The target was beta-hydroxyacyl-ACP dehydratase from Planctomycetota.

Target sequence: MPEATAETLANSTSTRGDAGRGDASDRNTLLFDLDGIDLSRRLLDREQLQAWIPHRGVMQLLDSVTWISDDKSRGIGHRTIRSDEFWVEGHFPERAAFPGVLMVETAAQLAAYMFNLRLGGPSLPAFLRIENCSFRNHVGPGDEFYVLCRDVKVGKRRFVSDVQGIVGDSIAFQARLSGMTLEGRHS

Starting minibinder sequence: GDSDVVVFFFFFFPSDDLKDLSKKQIAKLIFKLEALMEEKQKKNGGTFSMDYEDYAKFLRKFLADNDSS

The two are predicted to dock like this:
């Protein structure tokens, strides 16, 4: 059961211009306006994503890319949080909660896809830095988890992206991620 | 070569040392990293930052503890 539409998510978006402050408005504001974006669209599914990112099996956390902006600077990805996932038994036995680490990794896979899209093909992304990460709301089995990614800085081998994970009207986490491509196939 | 991936994807990067981890060991890695992130978040007033050196230090300790078990 989908919990959010583009209109619902857009209603939670603040249009205030003080995003650099880093306080309540940043915490409650989506990275970008979702008006006119069809979140039910599947631009790429899991199989198609495998041409662009190297993650496989339980490590492929991103189920689909729903939307990429015309200038490729913003993107939206999606996954369904399932009750049969490998982490559910242990985190936590009394009540399953999607680990924050996996929220970050889901967003990182979207950021890596977006970087590879600009590059024109797959590459091996590498972690450099997580900044100002906060986990704000529970995510659990049955939720439709969307990640938003917005480019901050894109170089030839490095990228910096702002990311958010959302369920319905709620921001589950947000952070700034930095990564780089190894430009290699396997070593 | 080695595995299909050299591990520098954010938190679940297979490396040569991580490629043979069982499902339970992967879960243990996730839970220990989550605990580290929560500790950092509490110490920094609700947010945290982590760079590659922090992550590499965590991974080396995780692998050393697994080898000794």

All structures and binding effects described here were computed, and none was measured experimentally.

## Variant 1

Aspartate in place of the binder's Ser49 brought a predicted gain in binding. Both side chains hydrogen-bonded from the binder's strand to the backbone of target Asn132, so that contact did not explain the gain. Elsewhere, binder Phe31 and Glu34 picked up packing against target Trp87 and Gly100, respectively. This variant became the current lead.

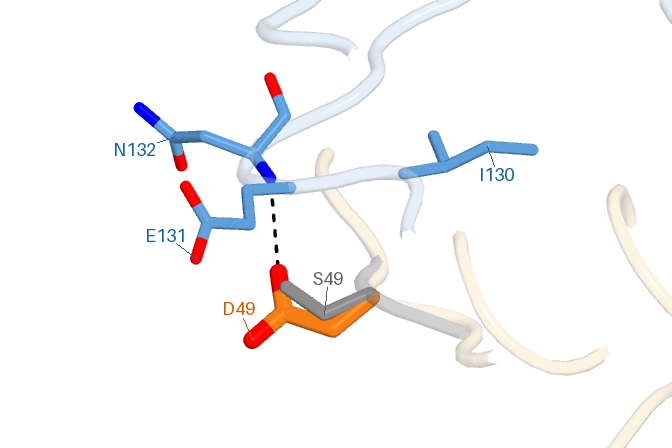
Aspartate (orange) in place of Ser49 (gray), with target Ile130, Glu131 and Asn132 (blue). Each close-up shows one of several predicted models, with close polar atoms joined by dashes; the text goes by what most predictions agree on, which may be fewer bonds.

## Variant 2

With isoleucine in place of Glu34, arginine of Gln41, glutamate of Gly46 and phenylalanine of Tyr55, the variant was predicted to bind far more weakly than the current lead. No reliable complex emerged. From the binder's first helix, Glu34 had hydrogen-bonded to the backbone of target Gly100 and Val101, and Gln41 to that of Phe135. Isoleucine's side chain cannot form such bonds, which may have contributed.

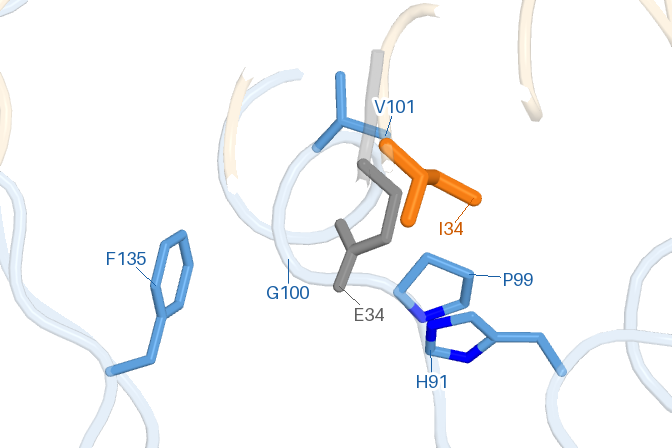
Isoleucine in place of Glu34, with target Pro99, Gly100 and Val101.

## Variant 3

Were the binder to take phenylalanine in place of Val5, predicted binding would hardly change. Neither residue at this loop position held a lasting contact with the target, and Val5 stayed.

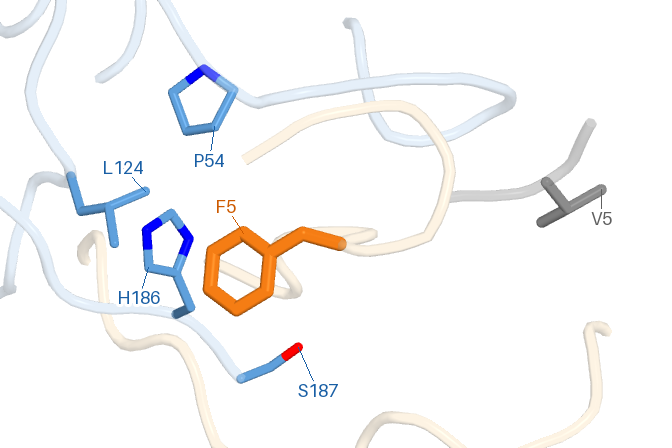
Phenylalanine in place of Val5, with target Pro54 and Leu124, the old binder overlaid on the new pose.

## Variant 4

The model suggested that histidine in place of Glu34, phenylalanine of Met37, methionine of Gln41 and leucine of Met50 lowered affinity. The binder shifted. Phe37 kept methionine's packing on target Val101 and Phe135, and Leu50 added packing on target Phe127 and Ile130. However, His34 only packed against target His91, and Met41 only against Phe135. The hydrogen bonds lost at these two positions plausibly outweighed the added packing.

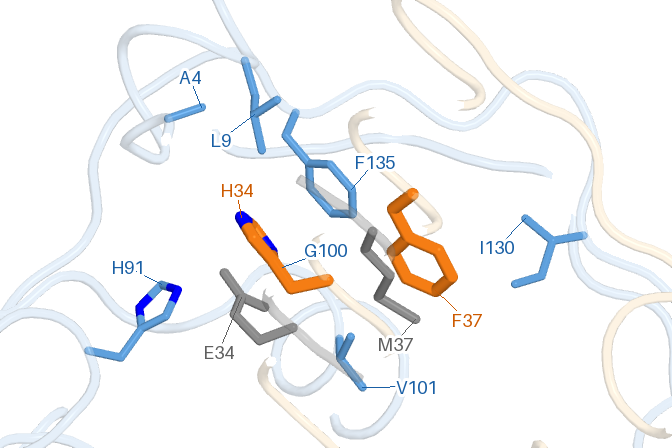
Histidine in place of Glu34 and phenylalanine of Met37, with target His91, Val101 and Phe135.

## Variant 5

With histidine in place of Phe10, isoleucine of Phe12, phenylalanine of Asp49 and tyrosine of Asp51, predicted binding was sharply reduced. The binder could not be placed with confidence. Phe12 had rested against target Phe127, Asp51 against Arg129, and Asp49 had bonded to Asn132. Both the loop and the strand were altered, so either could have been responsible.

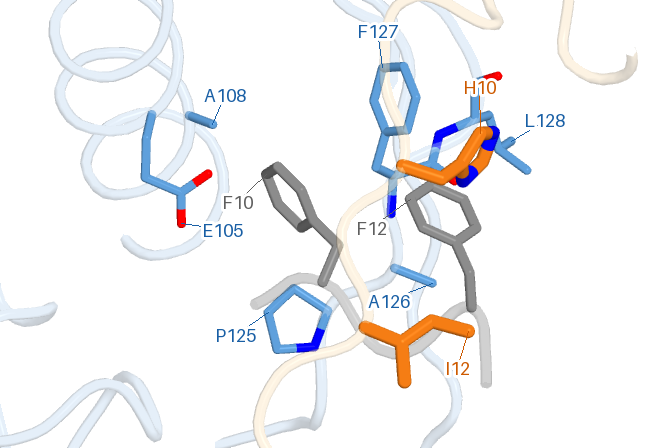
Histidine in place of Phe10 and isoleucine of Phe12, overlaid on the earlier pose, with target Glu105 and Phe127.

## Variant 6

Should serine stand in place of Val6, recognition of the target was expected to remain much the same. The loop residue lost its packing on target Arg56, while the binder shifted and its Phe12 reached target Glu105. The valine's contact seemed dispensable, but the current lead was kept.

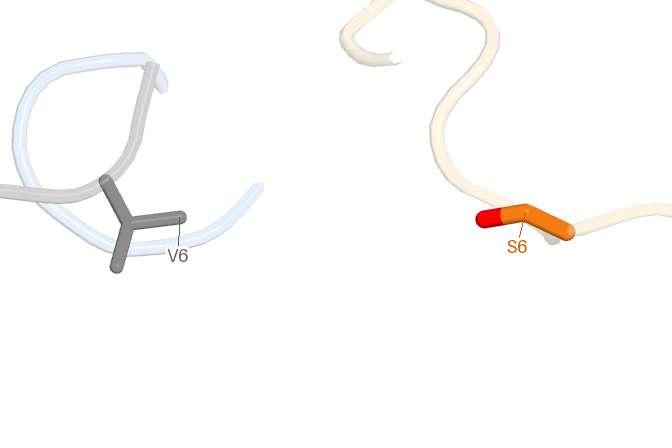
Serine in place of Val6, the old binder overlaid on the new pose, with no target residue near enough to draw.

## Variant 7

For valine in place of Glu34, glutamate of Met37, histidine of Gln41 and valine of Phe48, the computed verdict was a large loss. No dependable pose was found. Met37 and Phe48 had both packed against target Phe135. A charge and a much shorter side chain probably suited that hydrophobic patch poorly, and Val34 could not replace glutamate's hydrogen bonds.

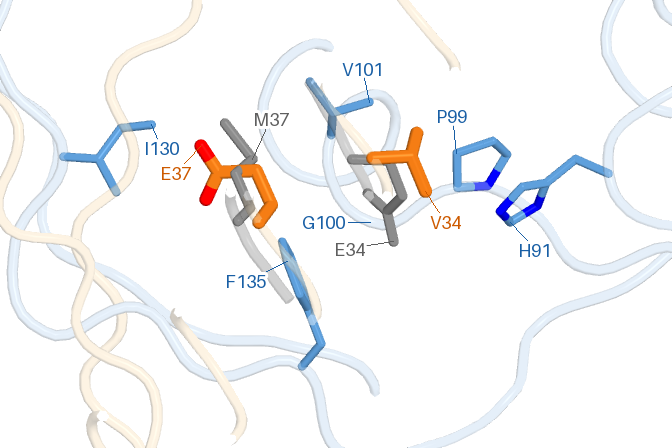
Valine in place of Glu34 and glutamate of Met37, overlaid on the earlier pose, with target Gly100, Val101 and Phe135.

## Variant 8

With tryptophan in place of Val7, methionine of Ile30, tyrosine of Glu34 and leucine of Phe48, the variant fell far below the current lead in predicted binding. Its placement was uncertain. Val7 had only grazed the target, whereas Ile30 had packed on target Phe86 and Leu102, and Phe48 on Cys133 and Phe135. Disturbing those contacts along with Glu34's bonds was the likelier cause.

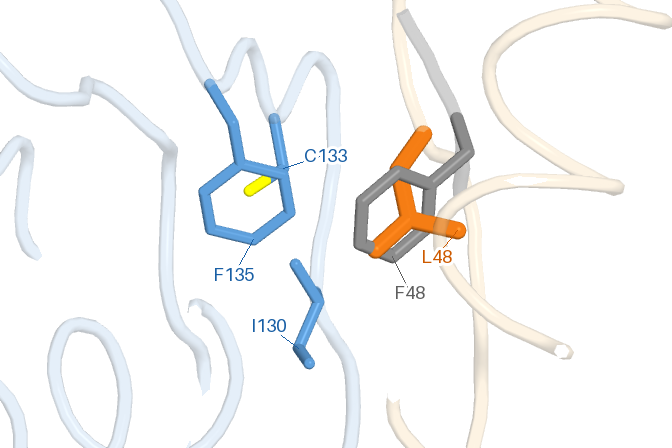
Leucine in place of Phe48, with target Ile130, Cys133 and Phe135.

## Variant 9

Were the binder to take methionine in place of Phe12, arginine of Lys23, histidine of Phe31 and isoleucine of Phe48, a large loss of binding would be expected. Ile48 preserved the packing and the backbone pairing with target Asn132 and Cys133, and Arg23 made only faint contacts. Met12 left target Phe127, and His31 gave up phenylalanine's packing on target Trp87, Gly90 and His91. Binder Gln41 also lost its hydrogen bond. Weaker aromatic packing may therefore have been part of the cost.

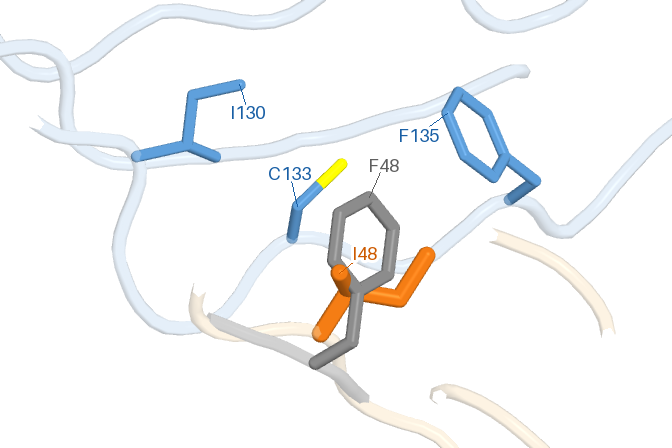
Isoleucine in place of Phe48, with target Ile130, Cys133 and Phe135.

## Variant 10

The model suggested that glutamine in place of Phe12, methionine of Leu33, tyrosine of Glu34 and proline of Asp51 left affinity far lower. Without a credible pose, the cause stayed open. Leu33 had packed on target Val101, and the contacts of Phe12 and Glu34 were again at stake. Proline, which lacks a backbone NH, may also have distorted the binder's strand.

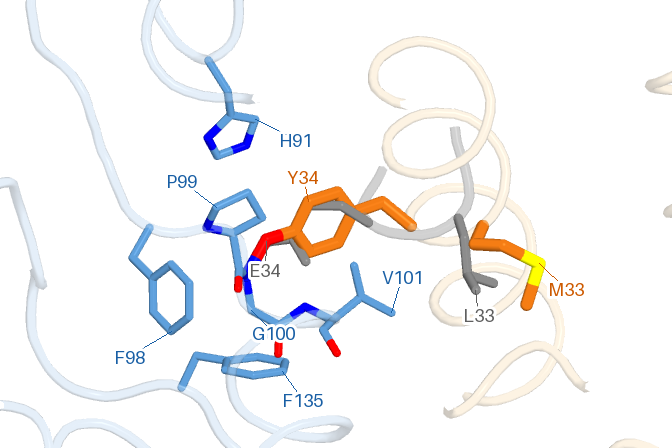
Tyrosine in place of Glu34 and methionine of Leu33, with target Pro99, Gly100 and Val101.

## Variant 11

With tyrosine in place of Asp4, binding was predicted to be roughly maintained. Neither side chain engaged the target steadily from this loop. Binder Ile30 and Tyr55 gained packing on target Val101 and Phe127, respectively, without evident benefit, and Asp4 stayed.

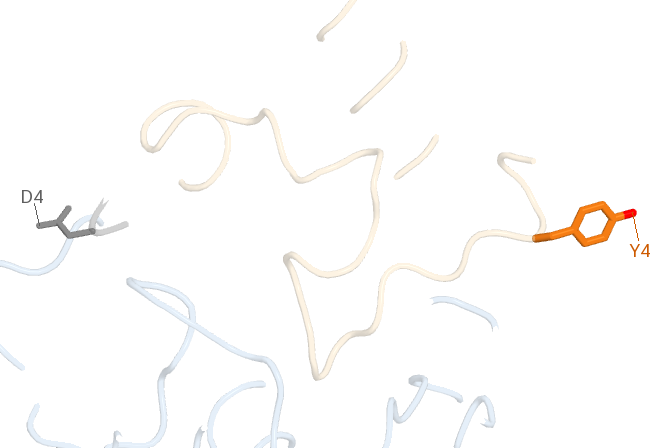
Tyrosine in place of Asp4, the old binder overlaid on the new pose, with no target residue near enough to draw.

## Variant 12

Should arginine stand in place of Tyr52, modelled recognition would continue about as before. This residue in the second helix kept its main-chain bond to target Leu128 and traded packing on Phe127 for a hydrogen bond to that residue's backbone. The exchange appeared even, and tyrosine was retained.

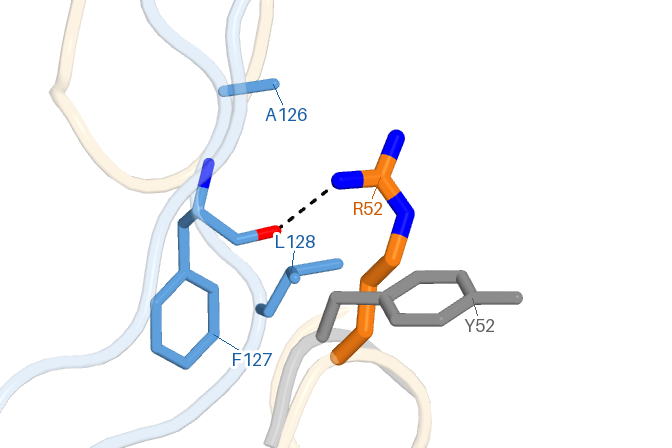
Arginine in place of Tyr52, with target Ala126, Phe127 and Leu128.

## Variant 13

For glutamine in place of Val6, tyrosine of Phe8, asparagine of Phe12 and tyrosine of Leu33, the computed verdict was a loss. Tyr33 still packed on target Val101, but all three new loop residues only brushed the target. Since Val6 had seemed dispensable, a plausible cause was the small, polar Asn12 losing phenylalanine's packing on target Phe127.

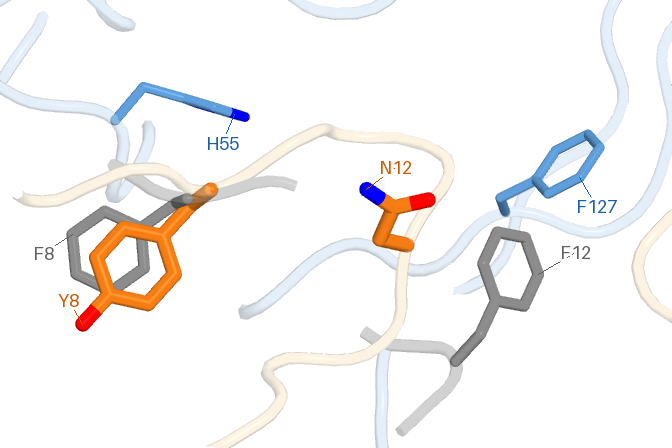
Asparagine in place of Phe12 and tyrosine of Phe8, with target His55 and Phe127, the old binder overlaid on the new pose.

## Variant 14

Given asparagine in place of Ala27, phenylalanine of Glu34, tyrosine of Gln41 and leucine of Gly46, the variant was predicted to bind much more weakly than the current lead. No convincing complex formed. Ala27 had packed on target Phe86, and Gly46 had skimmed Cys133 and Ser134. Larger residues may have crowded these spots, while bulky rings replaced both hydrogen-bonding side chains at 34 and 41.

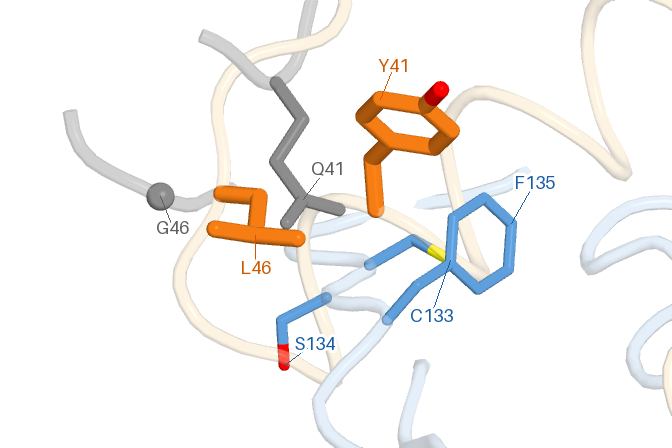
Tyrosine in place of Gln41 and leucine of Gly46, overlaid on the earlier pose, with target Cys133, Ser134 and Phe135.

## Variant 15

Were the binder to take methionine in place of Phe8, little change in binding would be expected. Phenylalanine had no stable contact, and methionine merely grazed target His55, Met59 and Glu105. The substitution was not kept.

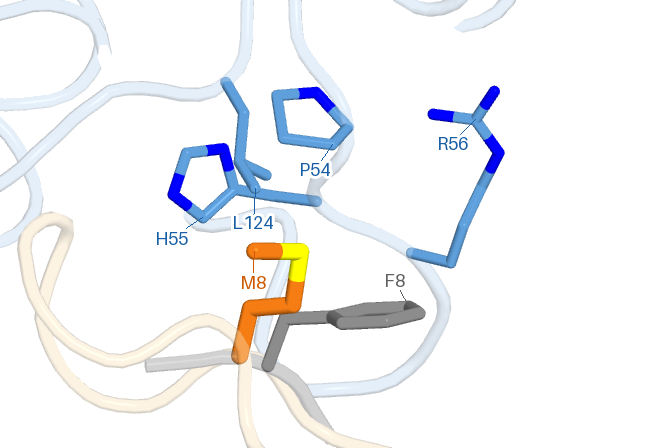
Methionine in place of Phe8, with target Pro54, His55 and Arg56.

## Variant 16

The model suggested that tyrosine in place of Phe12, isoleucine of Glu34, phenylalanine of Thr47 and tryptophan of Phe48 greatly lowered affinity. The binder shifted, and Tyr12 moved from target Phe127 to Leu124 and Leu182. Trp48 packed more widely, reaching target Val101, Val104 and Ile130. Yet positions 47 and 48 lost their hydrogen bonds to target Asn132, and positions 34 and 41 lost theirs too. The added packing, and new loop bonds to target Glu105, apparently could not compensate.

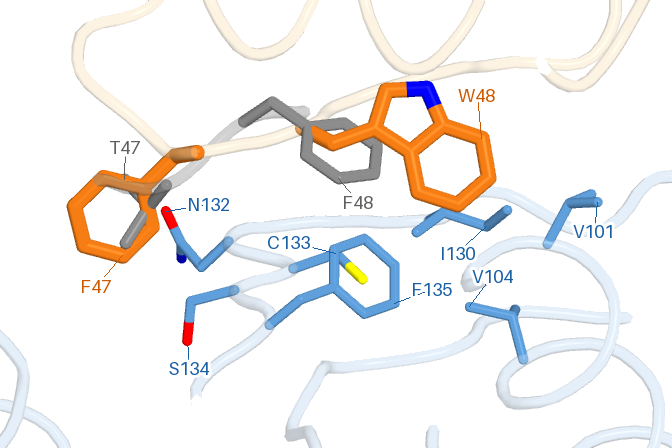
Tryptophan in place of Phe48 and phenylalanine of Thr47, with target Ile130, Asn132 and Phe135.

## Variant 17

With phenylalanine in place of Val5, leucine of Ile26, histidine of Glu34 and leucine of Tyr55, predicted binding was enhanced. In a shifted pose, Leu26 packed on target Met59 and Phe86, where isoleucine had made no steady contact. Leu55 packed on target Phe127, which tyrosine had only grazed, while Phe5 remained unengaged. His34 packed on target His91 and Pro99 and, unlike in variant 4, hydrogen-bonded to the Gly100 backbone. The binder's Phe10 backbone also bonded to target Glu105. New packing alongside preserved polar contacts probably helped, though no single substitution could be credited. All four were kept.

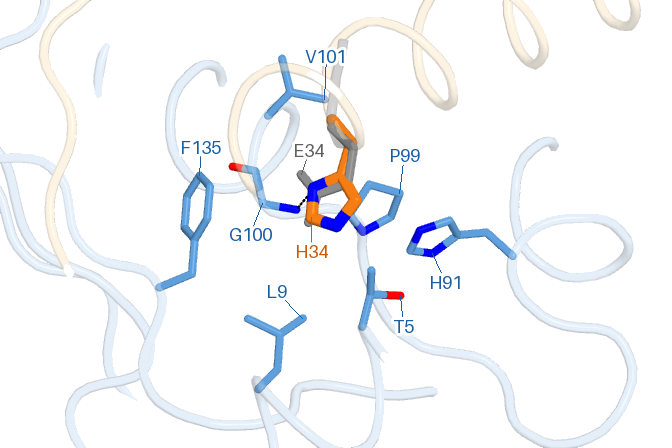
Histidine in place of Glu34, with target His91, Pro99 and Gly100.

## What the predictions favored

Variant 17, carrying Phe5, Leu26, His34, Asp49 and Leu55, was the best design overall, with a confidently modelled interface and far better predicted binding than the start.

Final sequence: GDSDFVVFFFFFFPSDDLKDLSKKQLAKLIFKLHALMEEKQKKNGGTFDMDYEDLAKFLRKFLADNDSS

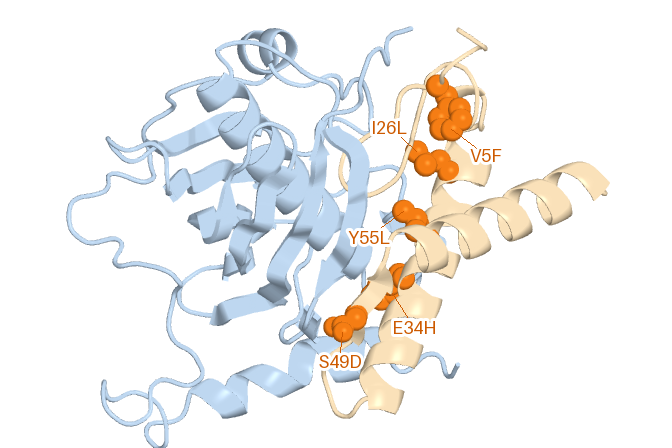
The final complex, with the target pale blue, the binder pale orange and side chains that differ from the start as orange spheres.

The predictions favored hydrophobic side chains at binder positions 26, 30, 31, 33 and 37, covering target Phe86, Trp87, Val101 and Phe135. Binder Phe9, Phe10 and Leu55 gathered around target Phe127. Binder residues 48, 50 and 52 paired backbones with the target strand from Leu128 to Cys133, with Phe48 packing on Phe135 and Thr47 and Asp49 bonding to Asn132.

The models also favored side chains that bonded to the target backbone: glutamine at 41, and glutamate or a suitably placed histidine at 34. Loop positions 4, 5, 6 and 8 tolerated the single substitutions tried. The changes to avoid appeared to be nonpolar residues or tyrosine at 34 and replacement of Phe12, Gln41 or Phe48, although each was tested only alongside other substitutions.